# Matching a Nanobody to a Mixed Surface on MraZ

The target is MraZ from Enterobacterales, a bacterial transcriptional regulator. The site considered here poses a mixed chemical problem. Acidic D11 and D121 lie near basic K13, R99, K106 and K130, polar glutamines line the helices, and the loop around G103 exposes backbone. A binder must pair charges of both signs, satisfy polar groups and still find surface to pack against.

Target sequence: MFRGATVVNLDSKGRLAVPTRYRDLLNEEMQGQMVCTIDLHQPCLLLYPLPEWEIIEQKLSRLSSMISAERRIQRLLLGHASECQMDGSGRLLIAATLRQHAGLSKEVMLVGQLNKFELWDEQTWYQQVKDDIDAQQSTQEPLSERLQDLSL

Starting nanobody: QVKLEESGGGSVQAGGSLRLSCAASGHKFSIINAGWFRQVPGKEREGVARIITINGYSWYADSVRDRFTISQDNAKNTVYLQMNSLKLEDTAIYYCTLVADPEEDGDEWIPVWGQGTQVTVSS

Folding the sequences together gives this model.
């Protein structure tokens, strides 16, 4: 289970340094294999261990390419999917088109999201967090049933 | 090296509009993200607007949200700030900044800053 946010560096070749606390898990259980794609809604990337991506792929394979909305989701997620192999130094190469999509520069926020990571430009991440906090404080959005039942 | 030329500043009455331009020139670069900051003399520089060039994601400071619009023209390597419904408190020096792709092996991602353009709003 991945959680928390950590600033990591992206070098000029587009290689991302994986935090040491994740390297053993990813190497031993997943052979360092990851898949990176775009997020559908936010200006970030999704970075899955390969086994988790295969679950997502199976779900996407059940969509119909004859239905416009479903084909669009396939095109966005599958069409941007890029396989990444962690190297001997614990780095992952992020494809240039993906880095450009999320506006990534030197400082990247690696955000654990249970079964995957999100990759954000650090500046964009803090802007998003500020907006999320403001929305939580100033707007009373209707709560979903799951949120109504959530006790913190 | 990437150079920035800012233009479009000047004086305007409250409620008016201005459009700032930031033209980038240089040898072999691509703009990844860009933004505008402003500074009132004696105060800290504050972020105004920011854009990720390829997907158009943009962010605005609360004080300018719904009044200002950041946009881009990739063919001209130019970023714009459309400022509508200007207020006295919008008076400041406005700075353009951008992040470009590294030019050589081992180079760091380096923000480039413009020299600033004055915007003055009068009643």
């Amino acid at each position: 289970m991945f959680r928390g946010a950590t600033v990591v560096n992206l070098d000029s070749k587009g290689r991302l340094a994986v935090p040491t606390r994740y390297r053993d898990l990813l190497n031993e259980e997943m052979q360092g294999q990851m898949v990176c794609t775009i997020d559908l809604h936010q200006p970030c990337l999704l970075l899955y261990p390969l086994p988790e991506w295969e679950i997502i792929e199976q779900k996407l394979s059940r969509l119909s390419s004859m239905i416009s909305a479903e084909r669009r989701i396939q095109r966005l997620l599958l069409g941007h999917a890029s396989e990444c192999q962690m190297d001997g130094s614990g780095r992952l190469l992020i494809a240039a088109t993906l880095r450009q999509h999320a506006g990534l520069s030197k400082e990247v926020m690696l955000v654990g999201q249970l079964n995957k990571f999100e990759l954000w430009d650090e500046q964009t991440w803090y802007q998003q967090v500020k907006d999320d906090i403001d929305a939580q404080q100033s707007t009373q959005e209707p709560l979903s049933e799951r949120l109504q039942d959530l006790s913190l | 090296q990437v150079k920035l030329e800012e233009s479009g500043g000047g004086s305007v009455q409250a409620g008016g509009s201005l459009r700032l331009s930031c033209a980038a020139s240089g040898h072999k670069f691509s703009i990844i993200n860009a933004g505008w900051f402003r500074q009132v003399p004696g105060k800290e520089r504050e972020g105004v607007a920011r854009i990720i060039t390829i997907n158009g994601y943009s962010w605005y400071a609360d004080s300018v949200r719904d009044r200002f619009t950041i946009s881009q023209d990739n063919a001209k390597n130019t970023v714009y700030l459309q400022m509508n419904s200007l207020k006295l408190e919008d008076t400041a020096i406005y700075y353009c900044t951008l992040v470009a792709d590294p030019e050589e092996d081992g180079d760091e991602w380096i923000p480039v800053w413009g020299q600033g353009t004055q915007v003055t709003v009068s009643s």

All structures and outcomes below are computed, not measured, so whether any of these designs really binds is unknown.

In the starting model, the binder's first loop (CDR1) meets target G103 through I32 and N33. The second (CDR2) spans the helices: R50 pairs with D121, I52 and I54 pack on the stretch from Q100 to G103, and W59 covers Q127. The third (CDR3) reaches S12, K13, S105 and K106. This is the first current lead.

## The S12 Loop and the G103 Turn

The first mutant carries G to A at position 106, in CDR3. G106 uses its backbone to hydrogen-bond target S12. The mutant ranks level with the current lead, which stays in place. A106 keeps the same backbone bond, and the added methyl group is probably too small to matter.

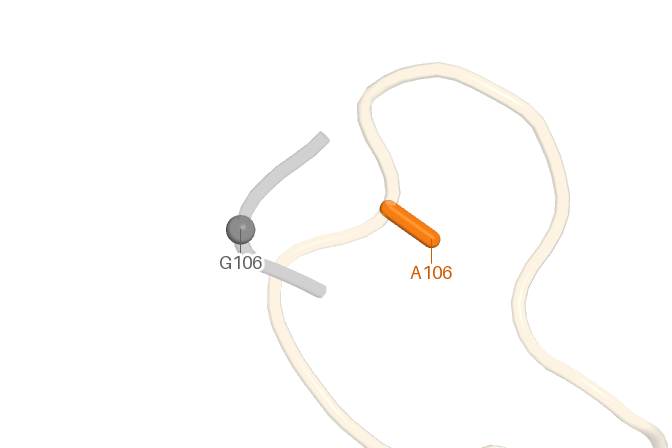
Close-up of G to A at position 106, old side chain gray and new one orange, with the old binder laid onto the new pose and no target residue (blue elsewhere) close enough to be drawn. Only one of the repeated predictions is pictured each time, with dashes for its possible hydrogen bonds; the description keeps to bonds found in a majority of the models.

The next mutation is N to K at position 33, in CDR1, where N33 hydrogen-bonds the backbone of target G103. This mutant outperforms the lead in silico and replaces it. K33 keeps the G103 bond, adds one to S105 and forms a salt bridge with D121. The likely reason is charge: lysine can pair with an acid that neutral asparagine leaves unanswered.

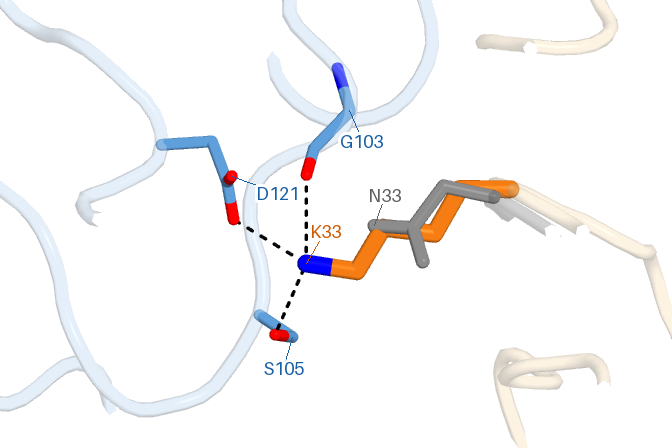
Close-up of N to K at position 33, with target residues G103, S105 and D121.

Three CDR3 mutations now come together: V to G at position 99, D to G at position 101 and D to A at position 107. The old residues make only slight contact, V99 with target S105, D101 with Q100, and D107 with S12 and K13. The mutant is predicted to bind more weakly, and the lead stays. All three contacts vanish, and in CDR2 R50 loses its hydrogen bond to Q123 while Y57 no longer packs on T124. Losing D107's negative charge near K13 may contribute, but the mutations are not separated.

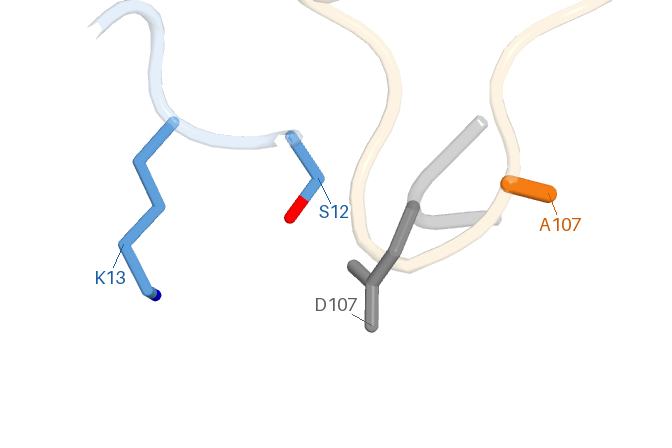
Close-up of D to A at position 107, with target residues S12 and K13.

## The Q100–H101 Helix and Its Surroundings

Another mutant pairs I to A at position 54, in CDR2, with P to D at position 111, in CDR3. I54 packs on target Q100 and H101; P111 has no steady target contact. The pair comes out ahead in the prediction and becomes the current lead. A54 still packs on both residues, D111 touches nothing steadily, and W109 gains packing on D11. These contacts do not explain the gain or divide it between the mutations.

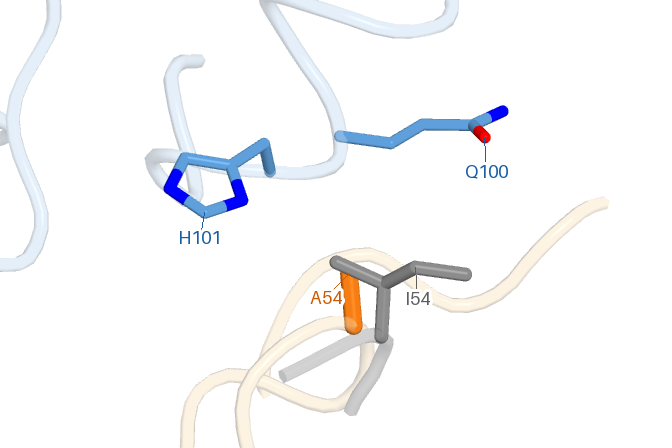
Close-up of I to A at position 54, with target residues Q100 and H101.

From this lead, A to T at position 54 joins Y to V at position 57 and D to E at position 107. A54 packs on Q100 and H101, Y57 packs on P43 and T124, and D107 now hydrogen-bonds S12 through its backbone. The modelled interaction becomes far weaker, so the lead stays. T54 bonds to the backbone of Q100 but no longer packs on H101, V57 keeps only P43, and I52 loses A102. E107 retains its backbone bond, and D111 gains a salt bridge with K106. The smaller V57 offers less surface, which may account for part of the loss.

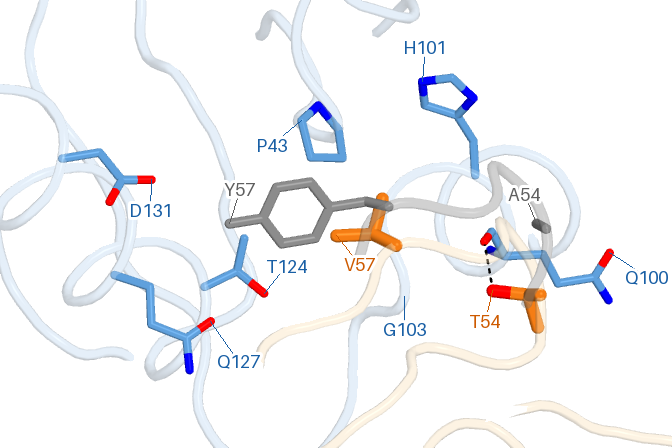
Close-up of A to T at position 54 and Y to V at position 57, with target residues P43, Q100, H101, G103, T124, Q127 and D131.

## From the S12 Loop to D121

The mutation E to I at position 108, in CDR3, replaces a residue that only grazes target S12. The result is a tie, and the lead stays. I108 packs on L10, S12, K13 and R99 and forms a backbone-to-backbone hydrogen bond with S12. Yet D101 gives up a salt bridge with R99, and D107 loses its backbone bond to S12. New nonpolar packing is probably offset by these lost polar contacts.

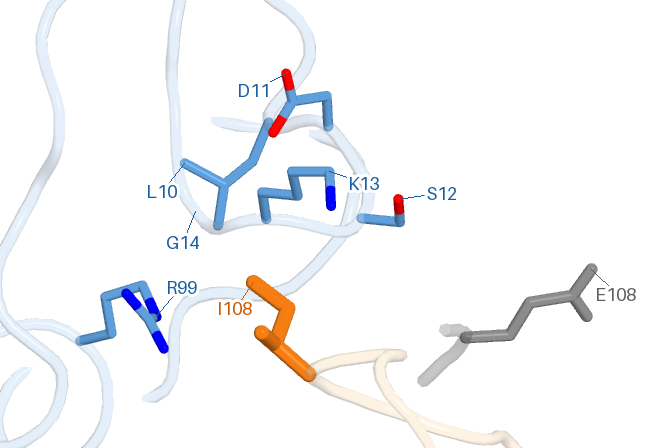
Close-up of E to I at position 108, with the old binder laid onto the new pose and target residues L10, D11, S12, K13, G14 and R99.

A triple mutant combines K to Y at position 33, N to G at position 55 and G to L at position 106. K33 bonds to G103 and S105 and pairs with D121, N55 hydrogen-bonds the backbone of H101, and G106 offers its backbone to S12. The mutant falls far behind in the prediction, and the lead is unchanged. The model settles on no dependable placement, so its new contacts cannot be read. Losing lysine's charge opposite D121 is a plausible contributor, though the other two mutations may matter as much.

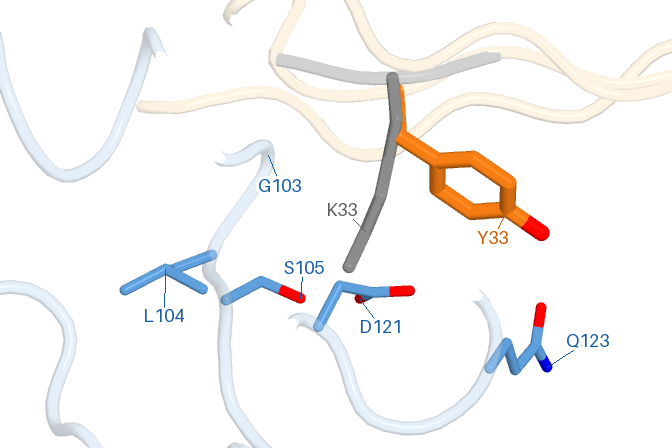
Close-up of K to Y at position 33, with the mutant laid onto the earlier design's pose and target residues G103, L104, S105, D121 and Q123.

Next comes a lone mutation, I to Y at position 52, in CDR2, where I52 packs on target A102 and G103. It underperforms in silico, and the lead stays. Y52 packs on G103 and D121 and hydrogen-bonds D121 and T124, but I32 loses its packing on G103, and K33 loses its bonds to G103 and S105. The larger side chain probably gains its contacts at its neighbours' expense.

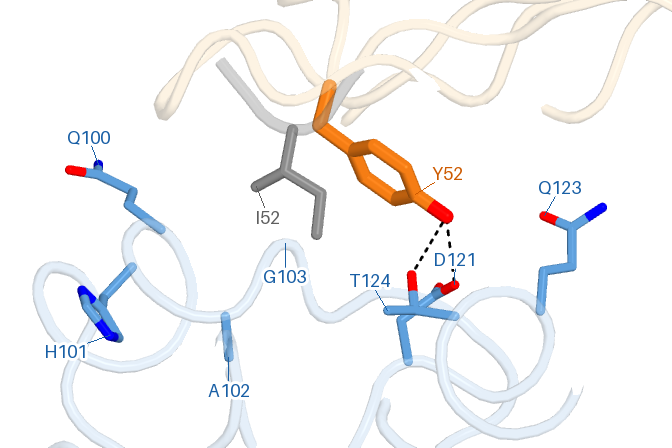
Close-up of I to Y at position 52, with target residues Q100, H101, A102, G103, D121, Q123 and T124.

## The L104–K106 Loop and the P43 Edge

At position 109, in CDR3, the mutation is W to Q. W109 packs on target L10, D11, S12, S105 and K106 and hydrogen-bonds the backbone of L10. The mutant is predicted to match the lead, which remains. Q109 packs only on S105 but bonds to the backbone of L104, while R65 gains a salt bridge with D131. Polar contacts may compensate for the lost aromatic surface.

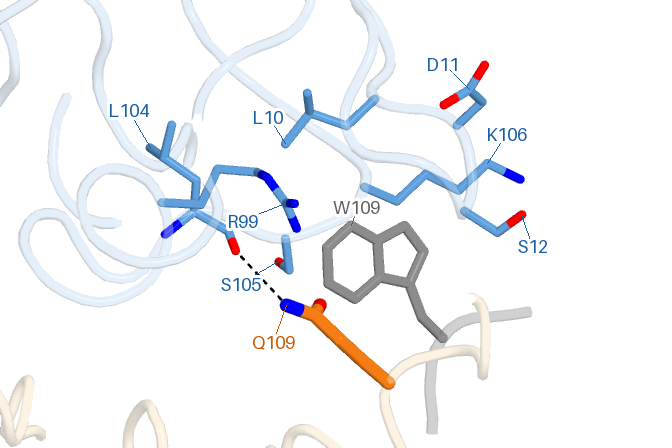
Close-up of W to Q at position 109, with target residues L10, D11, S12, R99, L104, S105 and K106.

N to Q at position 55, in CDR2, lengthens a side chain that hydrogen-bonds the backbone of H101. It makes no real difference to the ranking, and the lead stays. Q55 keeps that bond and also packs on P43 and H101, as its extra length might allow. Why this packing brings no advantage is not clear from the contacts.

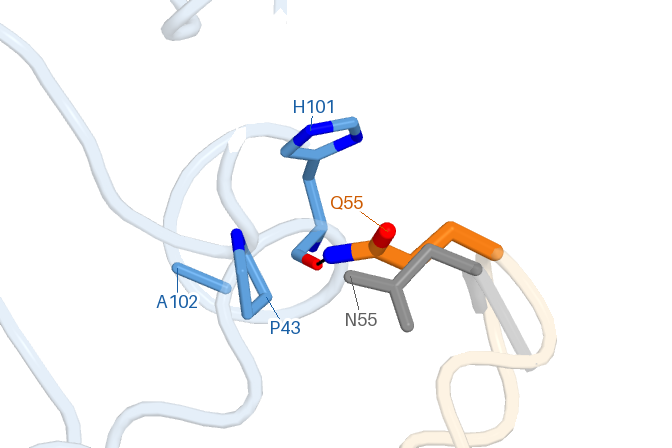
Close-up of N to Q at position 55, with target residues P43, H101 and A102.

Y to T at position 57, also in CDR2, removes an aromatic ring that packs on P43 and T124. The prediction is again even, and the lead holds. T57 keeps P43 only, and R50 loses its bond to Q123, but W59 now packs on both P43 and T124. The neighbouring tryptophan probably covers for the lost ring.

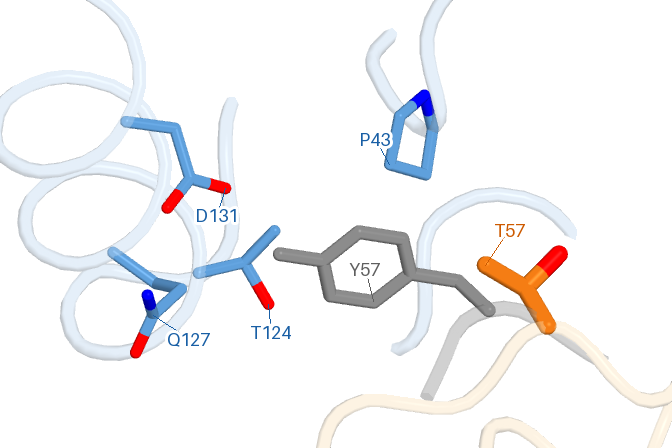
Close-up of Y to T at position 57, with target residues P43, T124, Q127 and D131.

## Across G103 and the S12 Loop

One mutant joins I to V at position 32 and K to E at position 33, both in CDR1, with W to M at position 109. I32 packs on G103, K33 bonds to G103 and S105 and pairs with D121, and W109 covers the stretch from L10 to S12 along with S105 and K106. The computed result is far worse, and the lead stays. No reliable pose emerges to show new contacts. Placing a negative charge where lysine meets D121 would be expected to cause repulsion, but the effect is not isolated.

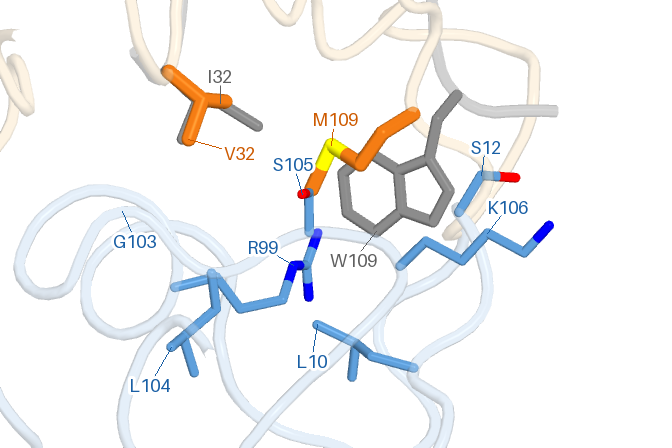
Close-up of W to M at position 109 and I to V at position 32, with the mutant laid onto the earlier design's pose and target residues L10, S12, R99, G103, L104, S105 and K106.

The mutation I to L at position 32 stands alone, again replacing a side chain that packs on G103. The mutant and the lead are nearly indistinguishable, so the lead is kept. L32 packs on Q100 instead, and K33 gains packing on D121. Leucine's similar size and nonpolar character probably make the exchange easy to absorb.

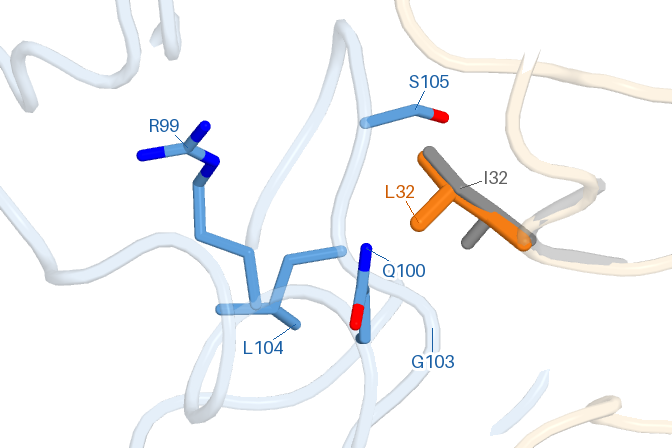
Close-up of I to L at position 32, with target residues R99, Q100, G103, L104 and S105.

Another mutant combines I to V at position 32, W to N at position 59 and D to Y at position 107. I32 packs on G103, W59 on Q127, and D107 gives S12 a backbone hydrogen bond. Predicted binding is weaker, and the lead remains. V32 and N59 keep their partners, while Y107 packs on K13 and R15 and adds backbone bonding to S12. The listed contacts thus grow rather than shrink and do not explain the loss; N59's smaller surface over Q127 is one possible factor.

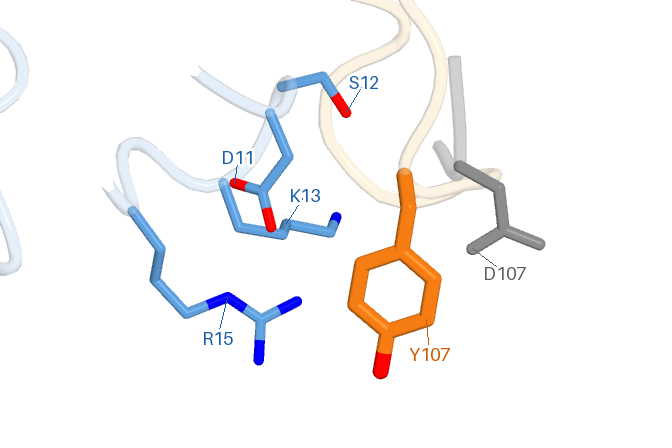
Close-up of D to Y at position 107, with target residues D11, S12, K13 and R15.

The following mutant brings S to I at position 58, in CDR2, together with A to V at position 100 and E to V at position 108, both in CDR3. S58 and A100 have no steady target contact, and E108 only brushes S12. The modelled interaction gets stronger, and this mutant becomes the current lead. I58 and V100 still touch nothing steadily. V108 packs on S12, K13 and R99 and bonds backbone to backbone with S12, N55 gains packing on P43, and Y57 bonds to Q127. D101's salt bridge with R99 and D107's backbone bond to S12 are lost. Nonpolar V108 may help by adding packing, but I108 gained similar contacts alone without a better ranking, so the credit remains shared.

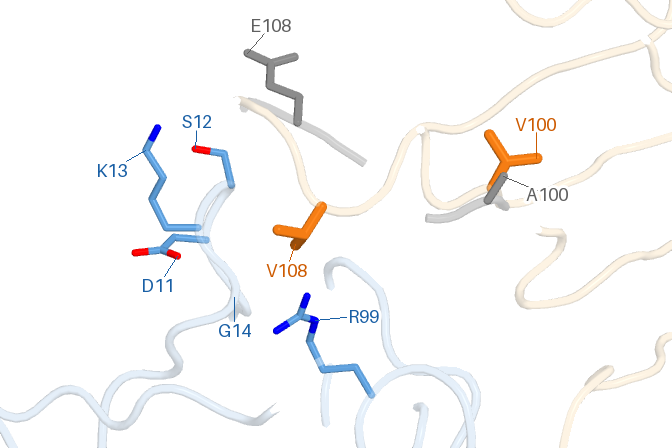
Close-up of E to V at position 108 and A to V at position 100, with the old binder laid onto the new pose and target residues D11, S12, K13, G14 and R99.

## The Assembled Interface

That last mutant is the best design overall, and it is predicted to bind far more tightly than the starting nanobody. It carries K33, A54, I58, V100, V108 and D111.

Final nanobody: QVKLEESGGGSVQAGGSLRLSCAASGHKFSIIKAGWFRQVPGKEREGVARIITANGYIWYADSVRDRFTISQDNAKNTVYLQMNSLKLEDTAIYYCTLVVDPEEDGDVWIDVWGQGTQVTVSS

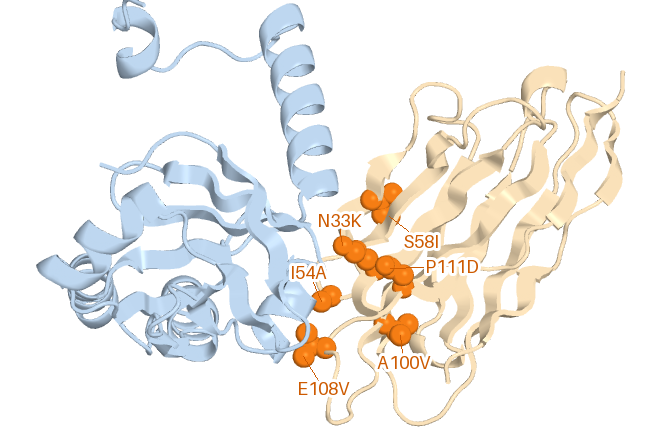
The whole final complex, with the target pale blue, the binder pale orange and the side chains that differ from the start shown as orange spheres.

## What This Target Wants from a Binder

The predictions most clearly favor a positive side chain at binder position 33, where lysine reaches D121, S105 and the backbone of G103. Replacing it with tyrosine or glutamate accompanies large predicted losses, though always alongside other mutations. R50 also pairs with D121, and D62 with K130; both are sensible to keep, but neither is tested.

Position 52 favors compact, nonpolar isoleucine against A102 and G103; tyrosine there is unfavorable even alone. Position 32 accepts leucine, while valine appears only in losing combinations and cannot be judged. At position 54, alanine suffices to pack near H101, and its share of the gain is unresolved.

Position 55 needs a side chain that can bond to the backbone of H101, and asparagine and glutamine both serve. Position 57 tolerates threonine when W59 can cover P43 and T124, so the tyrosine is useful rather than essential. W59 itself is best kept over Q127, with some doubt, since its only replacement came in a group.

In CDR3, small residues suit position 106, and position 108 accepts nonpolar side chains beside S12, K13 and R99, with valine present in the best design. Position 109 tolerates glutamine as well as tryptophan. Every change at position 107 belongs to a losing group, so keeping aspartate is the cautious choice. Above all, the predictions advise against giving up the positive charge facing D121, or adding bulk at position 52 that disturbs its neighbours.